Target, a lipoyl-binding domain-containing protein from Pseudomonadota: MERLAWREPLADGTAALTKEELMDLEITVPDLGEESPEATFVGWLKSVGEPVRAGEAIAEVMTQKVNLEVASPADGVLHAQLVEPEQTVAPGAVIGTVRTP

Starting design, an 86-residue minibinder: SMYEELTEKIMKIFEKNGFKAEAMRYGIAVKDAKLDKYVAILFLIPRDGKFVAGLFPLDGVSEKILKRLKKSAKQIEKAIKEMNAQ

A model of the two together, with the target as the first chain:
Amino acid sequence: MERLAWREPLADGTAALTKEELMDLEITVPDLGEESPEATFVGWLKSVGEPVRAGEAIAEVMTQKVNLEVASPADGVLHAQLVEPEQTVAPGAVIGTVRTP
Amino acid sequence: SMYEELTEKIMKIFEKNGFKAEAMRYGIAVKDAKLDKYVAILFLIPRDGKFVAGLFPLDGVSEKILKRLKKSAKQIEKAIKEMNAQ
């Protein structure tokens, strides 16, 4: 599992932004439609540590009917990838996290 | 705005140190200009009438790139201190 390695303190006289002040927001599989209870995880479009923007496609899933892109929930960095290609995922499943300030 | 002004100043610092800088919400995404690869994220947040920041290198960046990021961080720290002193 790859993560952002460390922080640098940048501001003297004020608290520097630290890793402990960041939030980890869950990346979840979207609603797949009434007839698609599960999907196959296709792959990540972003690497751990890579900057992401809210609404940006960061992963793909495939159902019997459609291929769907999974969007980042926030601006930040891709922090964790919890699933690998060919794994089965359901709507609402957490597949990773985005770290944001 | 002061945030936009500081962001532009910081982007120029990164550019002088061989990086490409892309403004994003809450900060700046940093690429090595030669490799055209993301190497760090700078988060920049207004807090209590001042600015705070964190520069986060990617895991596994080369020592050469890390040295340039550390040089940039010192210059950025000075810019933030000057802005916060106004």

The site on the target was made mostly of loops. It included an N-terminal stretch running from L4 through W6 and L10 to A15 and L17, a helical segment around K19 and E21, the loop from S47 to P51, and residues D75 to V77 and R99 to P101. The binder faced this surface with its strands, their connecting loops and its second helix.

All structures and binding changes described here came from computation, and none was checked by experiment. Each step altered the best design so far, and its substitutions were carried forward only if the variant was predicted to bind better.

## Step 1: L42R

Binder L42, on the third strand, made only marginal contact with target L10. With arginine there, the design was predicted to bind far worse, and no reliable bound arrangement emerged. Burying a charge is costly, and arginine may have been a poor neighbor for the nonpolar L10.

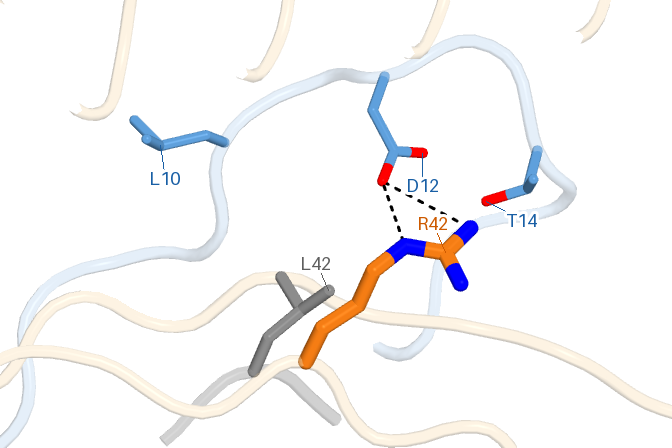
L42R near target L10, D12 and T14, with the old side chain in gray, the new one in orange and the target's residues in blue. The close-ups each come from a single predicted structure, whose polar contacts are dashed; the discussion ignores those that don't recur across predictions.

## Step 2: E22I+P57W

Binder E22, on the first strand, had no lasting target contact, while P57, in a loop, formed a backbone hydrogen bond with target A5. The pair was predicted to stabilize the complex, and both substitutions were kept. W57 preserved that bond and also lay against target R7, although binder L58 lost touch with target G49. I22 made no steady contact. Tryptophan can stack on arginine, and isoleucine suits strands, but neither substitution could be credited alone.

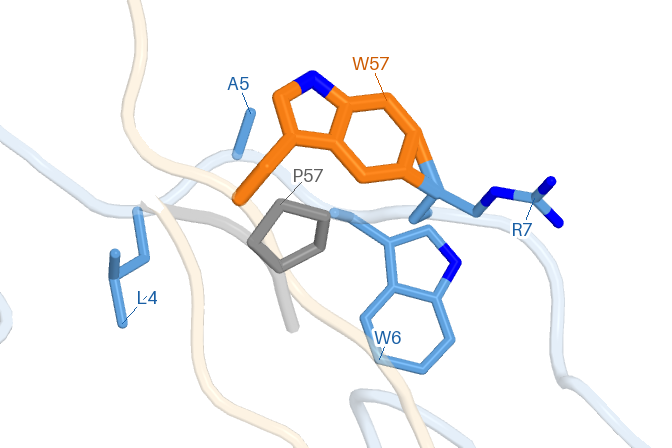
P57W beside target L4, A5, W6 and R7.

## Step 3: I41P+V52A

On the binder's third strand, I41 touched target L4 and V77; on the fourth, V52 touched target A15 and L17. This variant was predicted to bind better and became the best design so far. Both new residues kept the same partners. Binder R47 gained a hydrogen bond to the backbone of target A16, while binder M24 and L58 lost contact with target G76 and L4, respectively. Smaller side chains may have let the target loop settle closer, though their separate effects were unknown.

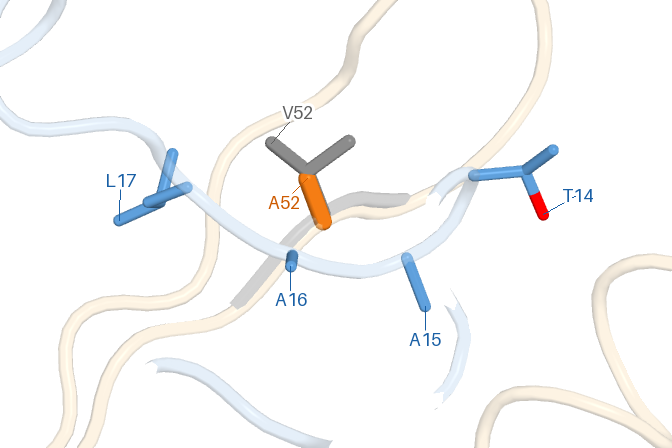
V52A beside target T14, A15, A16 and L17.

## Step 4: L58I

Binder loop residue L58 rested against target V48. Swapping it for its isomer left predicted binding about the same, so leucine stayed. I58 reached target G49 as well as V48, but an added contact need not bring a gain. Either nonpolar shape seemed to serve here.

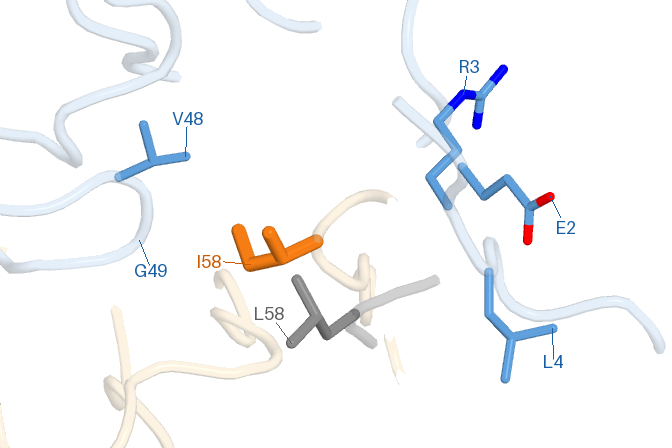
L58I with target V48, G49 and E2 to L4.

## Step 5: I45V+E77I

Binder I45, on the third strand, touched target L17 and P101. Binder E77, on the second helix, lay against target L10 and A11 and hydrogen-bonded to the backbone of A11 and D12. No appreciable change in binding was predicted, and neither substitution was retained. V45 kept both partners, whereas I77 kept only L10. Nonpolar contact with that leucine may have made up for the lost hydrogen bonds.

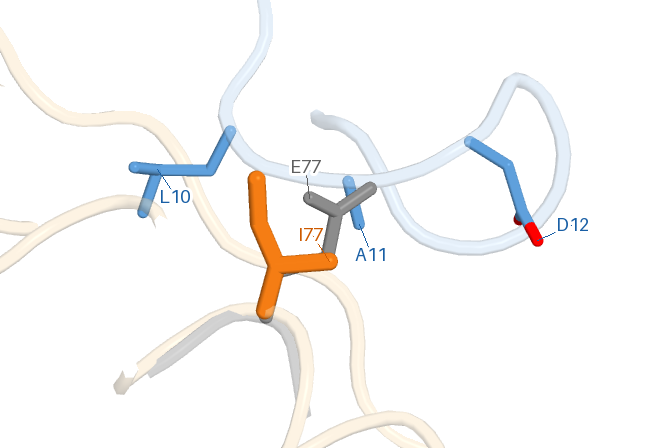
E77I next to target L10, A11 and D12.

## Step 6: W57P

Binder W57 lay against target R7 and shared a backbone hydrogen bond with target A5. Restoring proline was predicted to stabilize the complex, and this became the best design so far. The binder shifted, and P57 now met target W6 in place of those partners. Binder F56 traded target W6 for T18, and binder L58 regained target G49.

Proline stiffens loops and fits well against aromatic rings, which may explain the gain. The reversal also showed that a substitution accepted as half of a pair deserves testing alone.

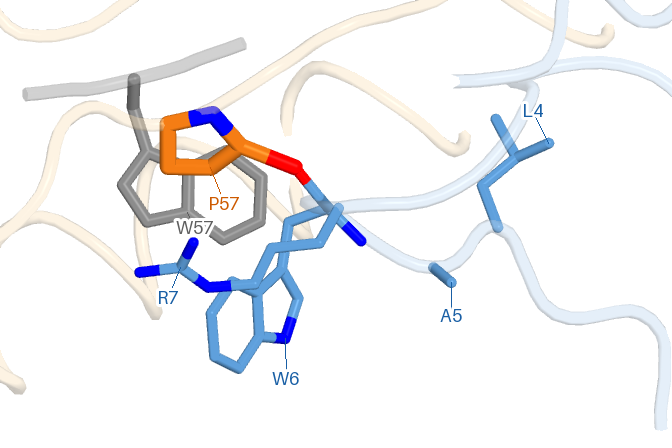
W57P alongside target L4, A5, W6 and R7.

## Step 7: F51Y+F56L

Both positions lay on the binder's fourth strand, where F51 only grazed target A15 and F56 sat against target T18, K19 and L22. The variant was predicted to bind worse. Y51 brushed target T14, and L56 held on to L22 alone. Leucine probably could not cover the surface that the phenyl ring had spanned, although a cost from Y51 was not excluded.

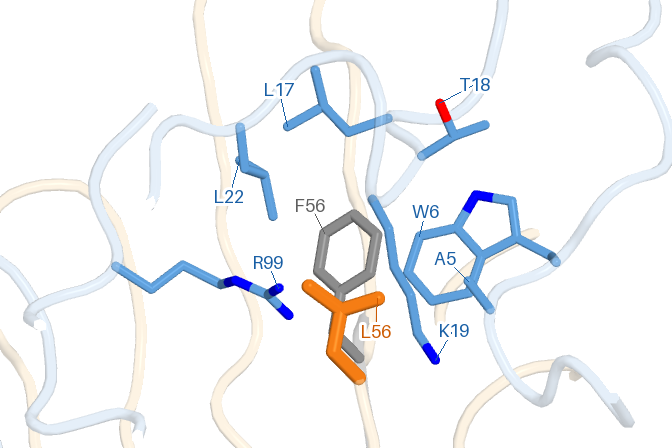
F56L among target W6, L17, T18, K19, L22 and R99.

## Step 8: L55P+A73E

Binder L55, on the fourth strand, touched target L10, and A73, on the second helix, touched target L4. Together the substitutions were predicted to destabilize the complex greatly. The binder moved, leaving P55 with just a faint contact to L4, which E73 also touched. Proline removes a backbone hydrogen-bond donor and may have distorted the strand, while glutamate put a charge beside a leucine. Either could have been responsible.

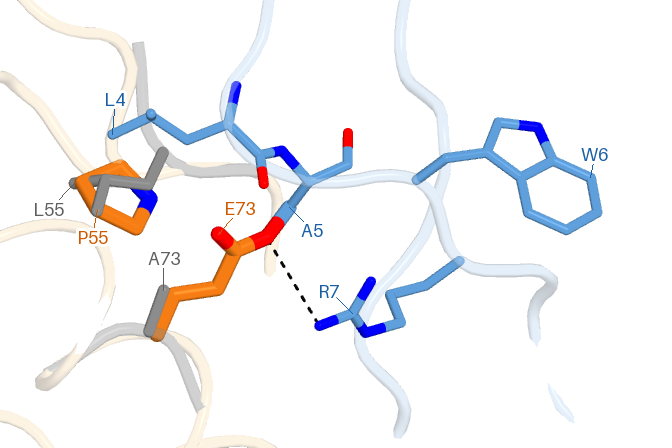
L55P+A73E near target L4 to R7, with the old binder laid onto the new pose.

## Step 9: Y26L+L42Y

Binder loop residue Y26 contacted target D75 and P101, and binder L42 now rested on target L10. Predicted binding hardly changed, so the pair was dropped. L26 kept both partners, but Y42 had no steady contact. Among other adjustments, binder F51 gained a backbone hydrogen bond with target A15, which may have offset that loss. Tolerance of tyrosine at position 42 suggested that arginine's problem had been charge more than size.

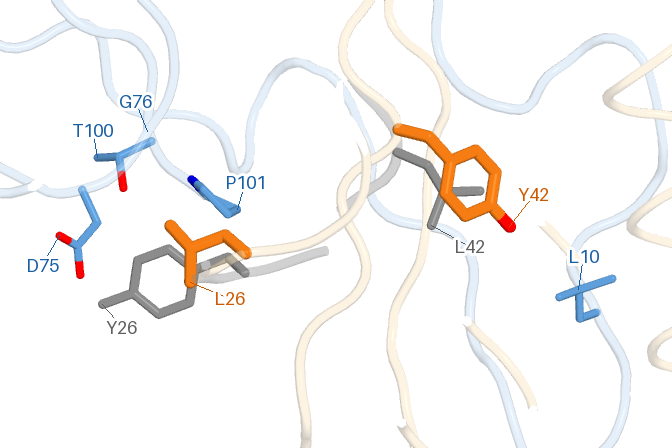
Y26L+L42Y with target L10, D75, G76, T100 and P101.

## Step 10: P57Y+D59Y

In the loop after the binder's fourth strand, P57 leaned on target W6 and D59 had no stable partner. The double tyrosine variant was predicted to bind far worse. Y57 met target R7 instead of W6, and Y59 met target A5. The binder was displaced, so that its M24, Y26 and Y38 lost target V77, D75 and G49, respectively, despite some new contacts nearby. As with tryptophan, a large ring at position 57 seemed less suitable than proline, though Y59 may have shared the blame.

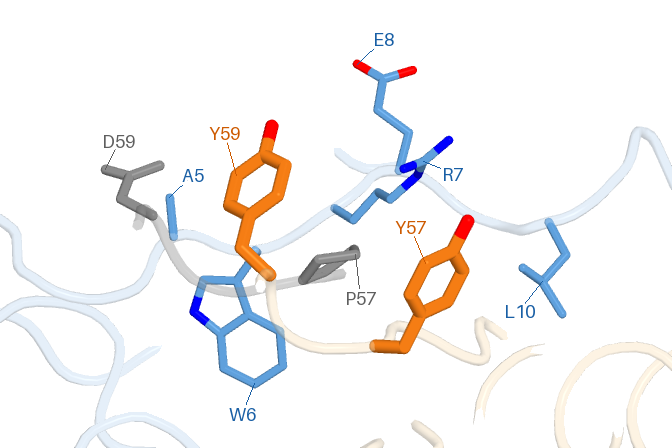
P57Y+D59Y near target A5, W6, R7, E8 and L10.

## Step 11: Y26G+I76L

Binder Y26 lay against target D75 and P101, while I76, on the second helix, scarcely reached target L10. These changes were predicted to destabilize the complex. Neither new residue held a target contact, and binder R25 ended up near the like-charged target R53. Since leucine had been tolerated at position 26, the likeliest cause was losing the side chain altogether, perhaps with a loosening of the loop. I76L was not tested separately.

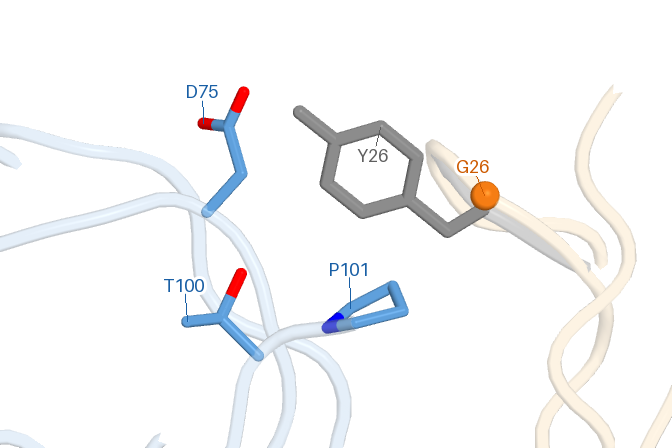
Y26G facing target D75, T100 and P101.

## Step 12: L66F+I80L

On the binder's second helix, L66 touched target W6 and I80 lightly brushed target L10. The variant was predicted to bind about as well as the best design so far and was set aside. F66 contacted target E2 instead, and L80 contacted target A15. The helix appeared able to exchange one modest contact for another at little net cost.

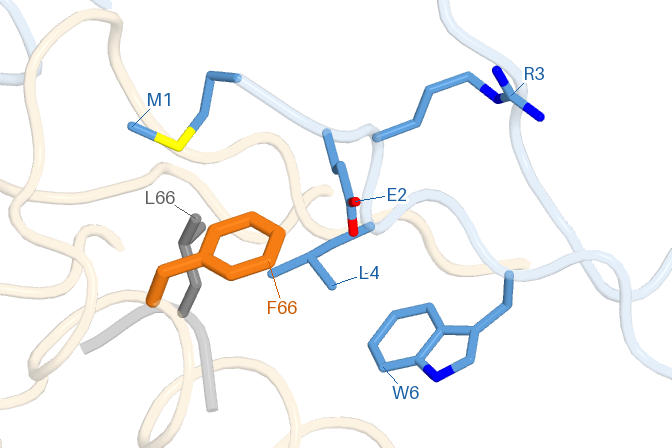
L66F near target M1 to L4 and W6.

## Step 13: A29V+F56V

Binder A29, on the second strand, met target P51, and binder F56 covered target T18, K19 and L22. With valine at both positions, the complex was predicted to be much less stable. V29 still met P51, but V56 only skimmed target L22 and R99. This echoed F56L and suggested that position 56 needed a large side chain, although crowding by V29 might have contributed.

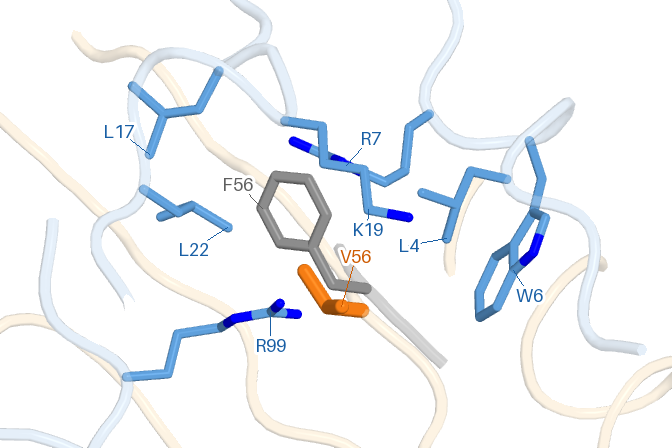
F56V among target W6, L17, K19, L22 and R99.

## Step 14: D59E+K74I

Neither binder D59, in a loop, nor K74, on the second helix, had a persistent target contact. The substitutions were predicted to leave binding essentially unchanged and were not kept. E59 and I74 also found no partner, which probably explained their lack of effect. Binder L55 and A73 picked up target W6, and binder P57 picked up target L4, without evident benefit.

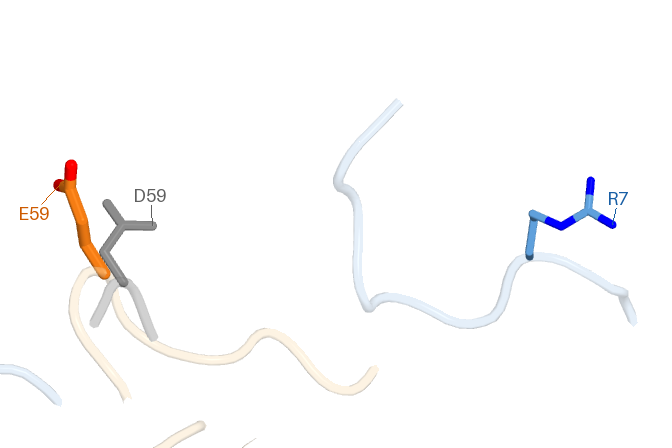
D59E with target R7.

## Step 15: E77I+K81P

On the binder's second helix, E77 touched target L10 and A11, and K81 just reached target D12. Binding was predicted to be about the same, so the best design so far stood. The binder shifted, with I77 contacting target W6 and L10, binder A73 gaining W6, and P81 making no steady contact. Proline usually disrupts helices, but this one may have been close enough to the chain's end to matter little.

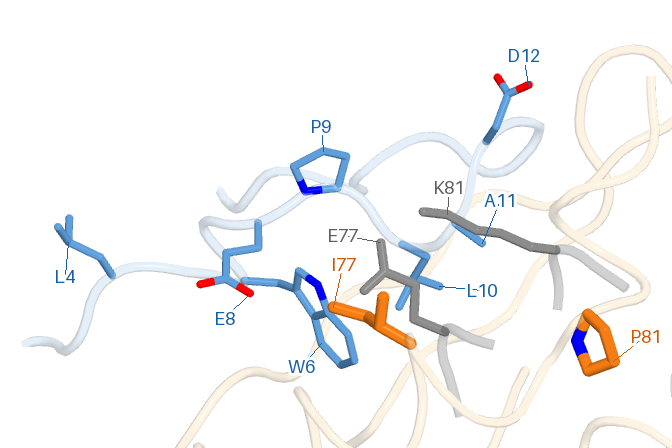
E77I+K81P along target W6 and E8 to D12.

## Step 16: G54N+F56L

On the binder's fourth strand, G54 lay in slight contact with target L10 and L17, and F56 touched target T18, K19 and L22. The variant was predicted to bind far worse, and the binder could not be placed with confidence. F56L had come with a smaller decline in step 7, hinting that asparagine added a penalty, perhaps by forcing a polar group into a tight space near the target's leucines.

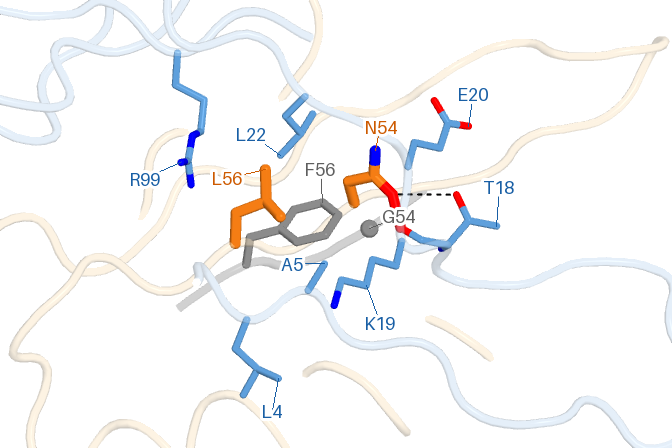
G54N+F56L near target L4, A5, T18, K19, L22 and R99.

## Step 17: F43H+F51G

Binder F43, on the third strand, nestled among target L17, L22, R99 and P101, whereas binder F51 only grazed target A15. A large destabilization of the complex was predicted, with no dependable binding arrangement. The smaller, more polar histidine was probably a poor match for this largely nonpolar patch. Glycine at position 51 could also have weakened the binder's own sheet.

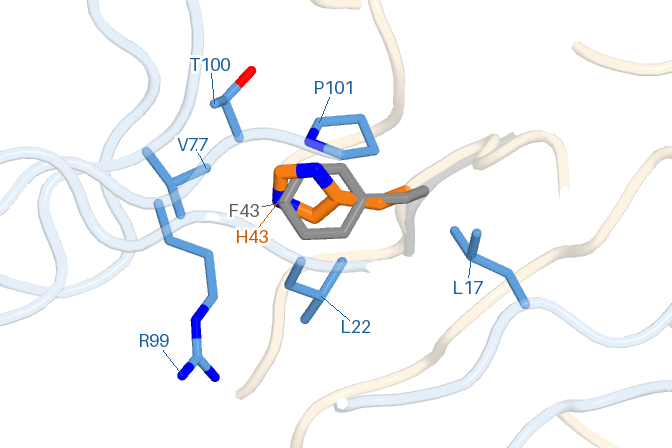
F43H among target L17, L22, V77, R99 and P101, with the variant laid onto the earlier design's pose.

## Step 18: G54W

Binder G54 came only lightly into contact with target L10 and L17. Tryptophan alone was predicted to make binding far worse. W54 reached target L17 and E21, but binder Y26, F43 and A52 lost target D75, L17 and A15, respectively. The large ring probably wedged the surfaces apart. Together with G54N, this suggested that glycine mattered for the room it left.

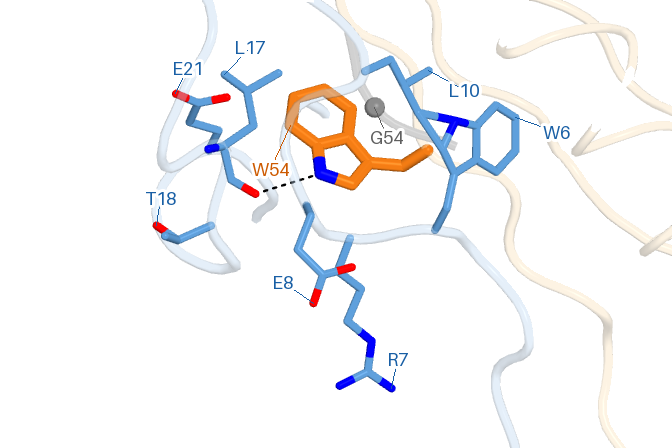
G54W among target W6, L10, L17, T18 and E21.

## Step 19: I45V

Binder I45 rested against target P101. Shortening it to valine made no clear difference to predicted binding, and isoleucine was retained. V45 touched both target L17 and P101. In agreement with step 5, either branched nonpolar residue appeared sufficient.

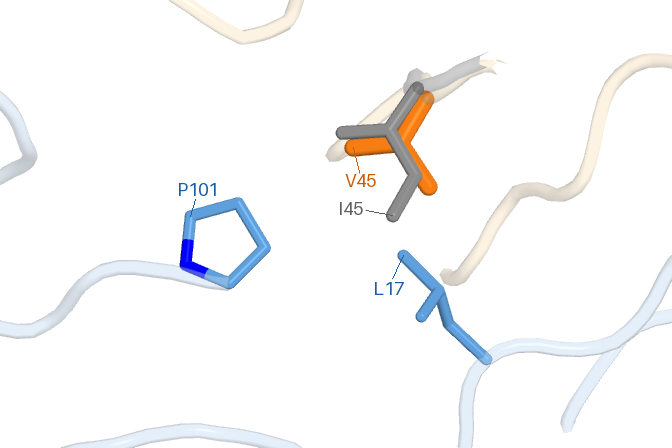
I45V beside target L17 and P101.

## The final design and what the target favors

The best design overall was the one from step 6, which carried E22I+I41P+V52A. It was predicted to bind far better than the starting design, with a confidently modelled interface.

Final design: SMYEELTEKIMKIFEKNGFKAIAMRYGIAVKDAKLDKYVAPLFLIPRDGKFAAGLFPLDGVSEKILKRLKKSAKQIEKAIKEMNAQ

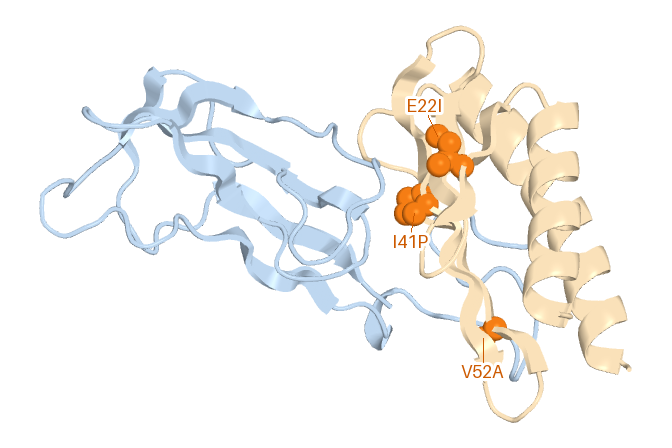
The whole final complex, with the target in pale blue, the binder in pale orange and the side chains that differ from the start as orange spheres.

The predictions favored a mostly nonpolar binder face built around two phenylalanines: F43 against target L17, L22, R99 and P101, and F56 against target T18, K19 and L22. Every variant that replaced either was predicted to bind worse, though each carried a second substitution. Polar anchors accompanied them but were never varied. Binder A53 paired with the backbone of target A15 and L17, binder R47 bonded to the backbone of target T14 and A16 and formed a salt bridge with E21, and binder R25 formed another with target D75.

Compact residues were favored at several binder positions: glycine at 54, proline at 57 against target W6, and, as a pair, proline at 41 and alanine at 52. Position 26 appeared to need a substantial side chain, such as tyrosine or leucine, against target D75 and P101. Positions 45 and 58 accepted similar branched nonpolar residues, and the second helix tolerated several changes without gain.

The predictions argued most directly against arginine at binder position 42 and bulk at 54 or 57. Paired substitutions also cautioned against shrinking 26, 43 or 56, and against combining proline at 55 with a charge at 73. Overall, they favored preserving the close fit of the binder's strands over adding contacts with larger side chains.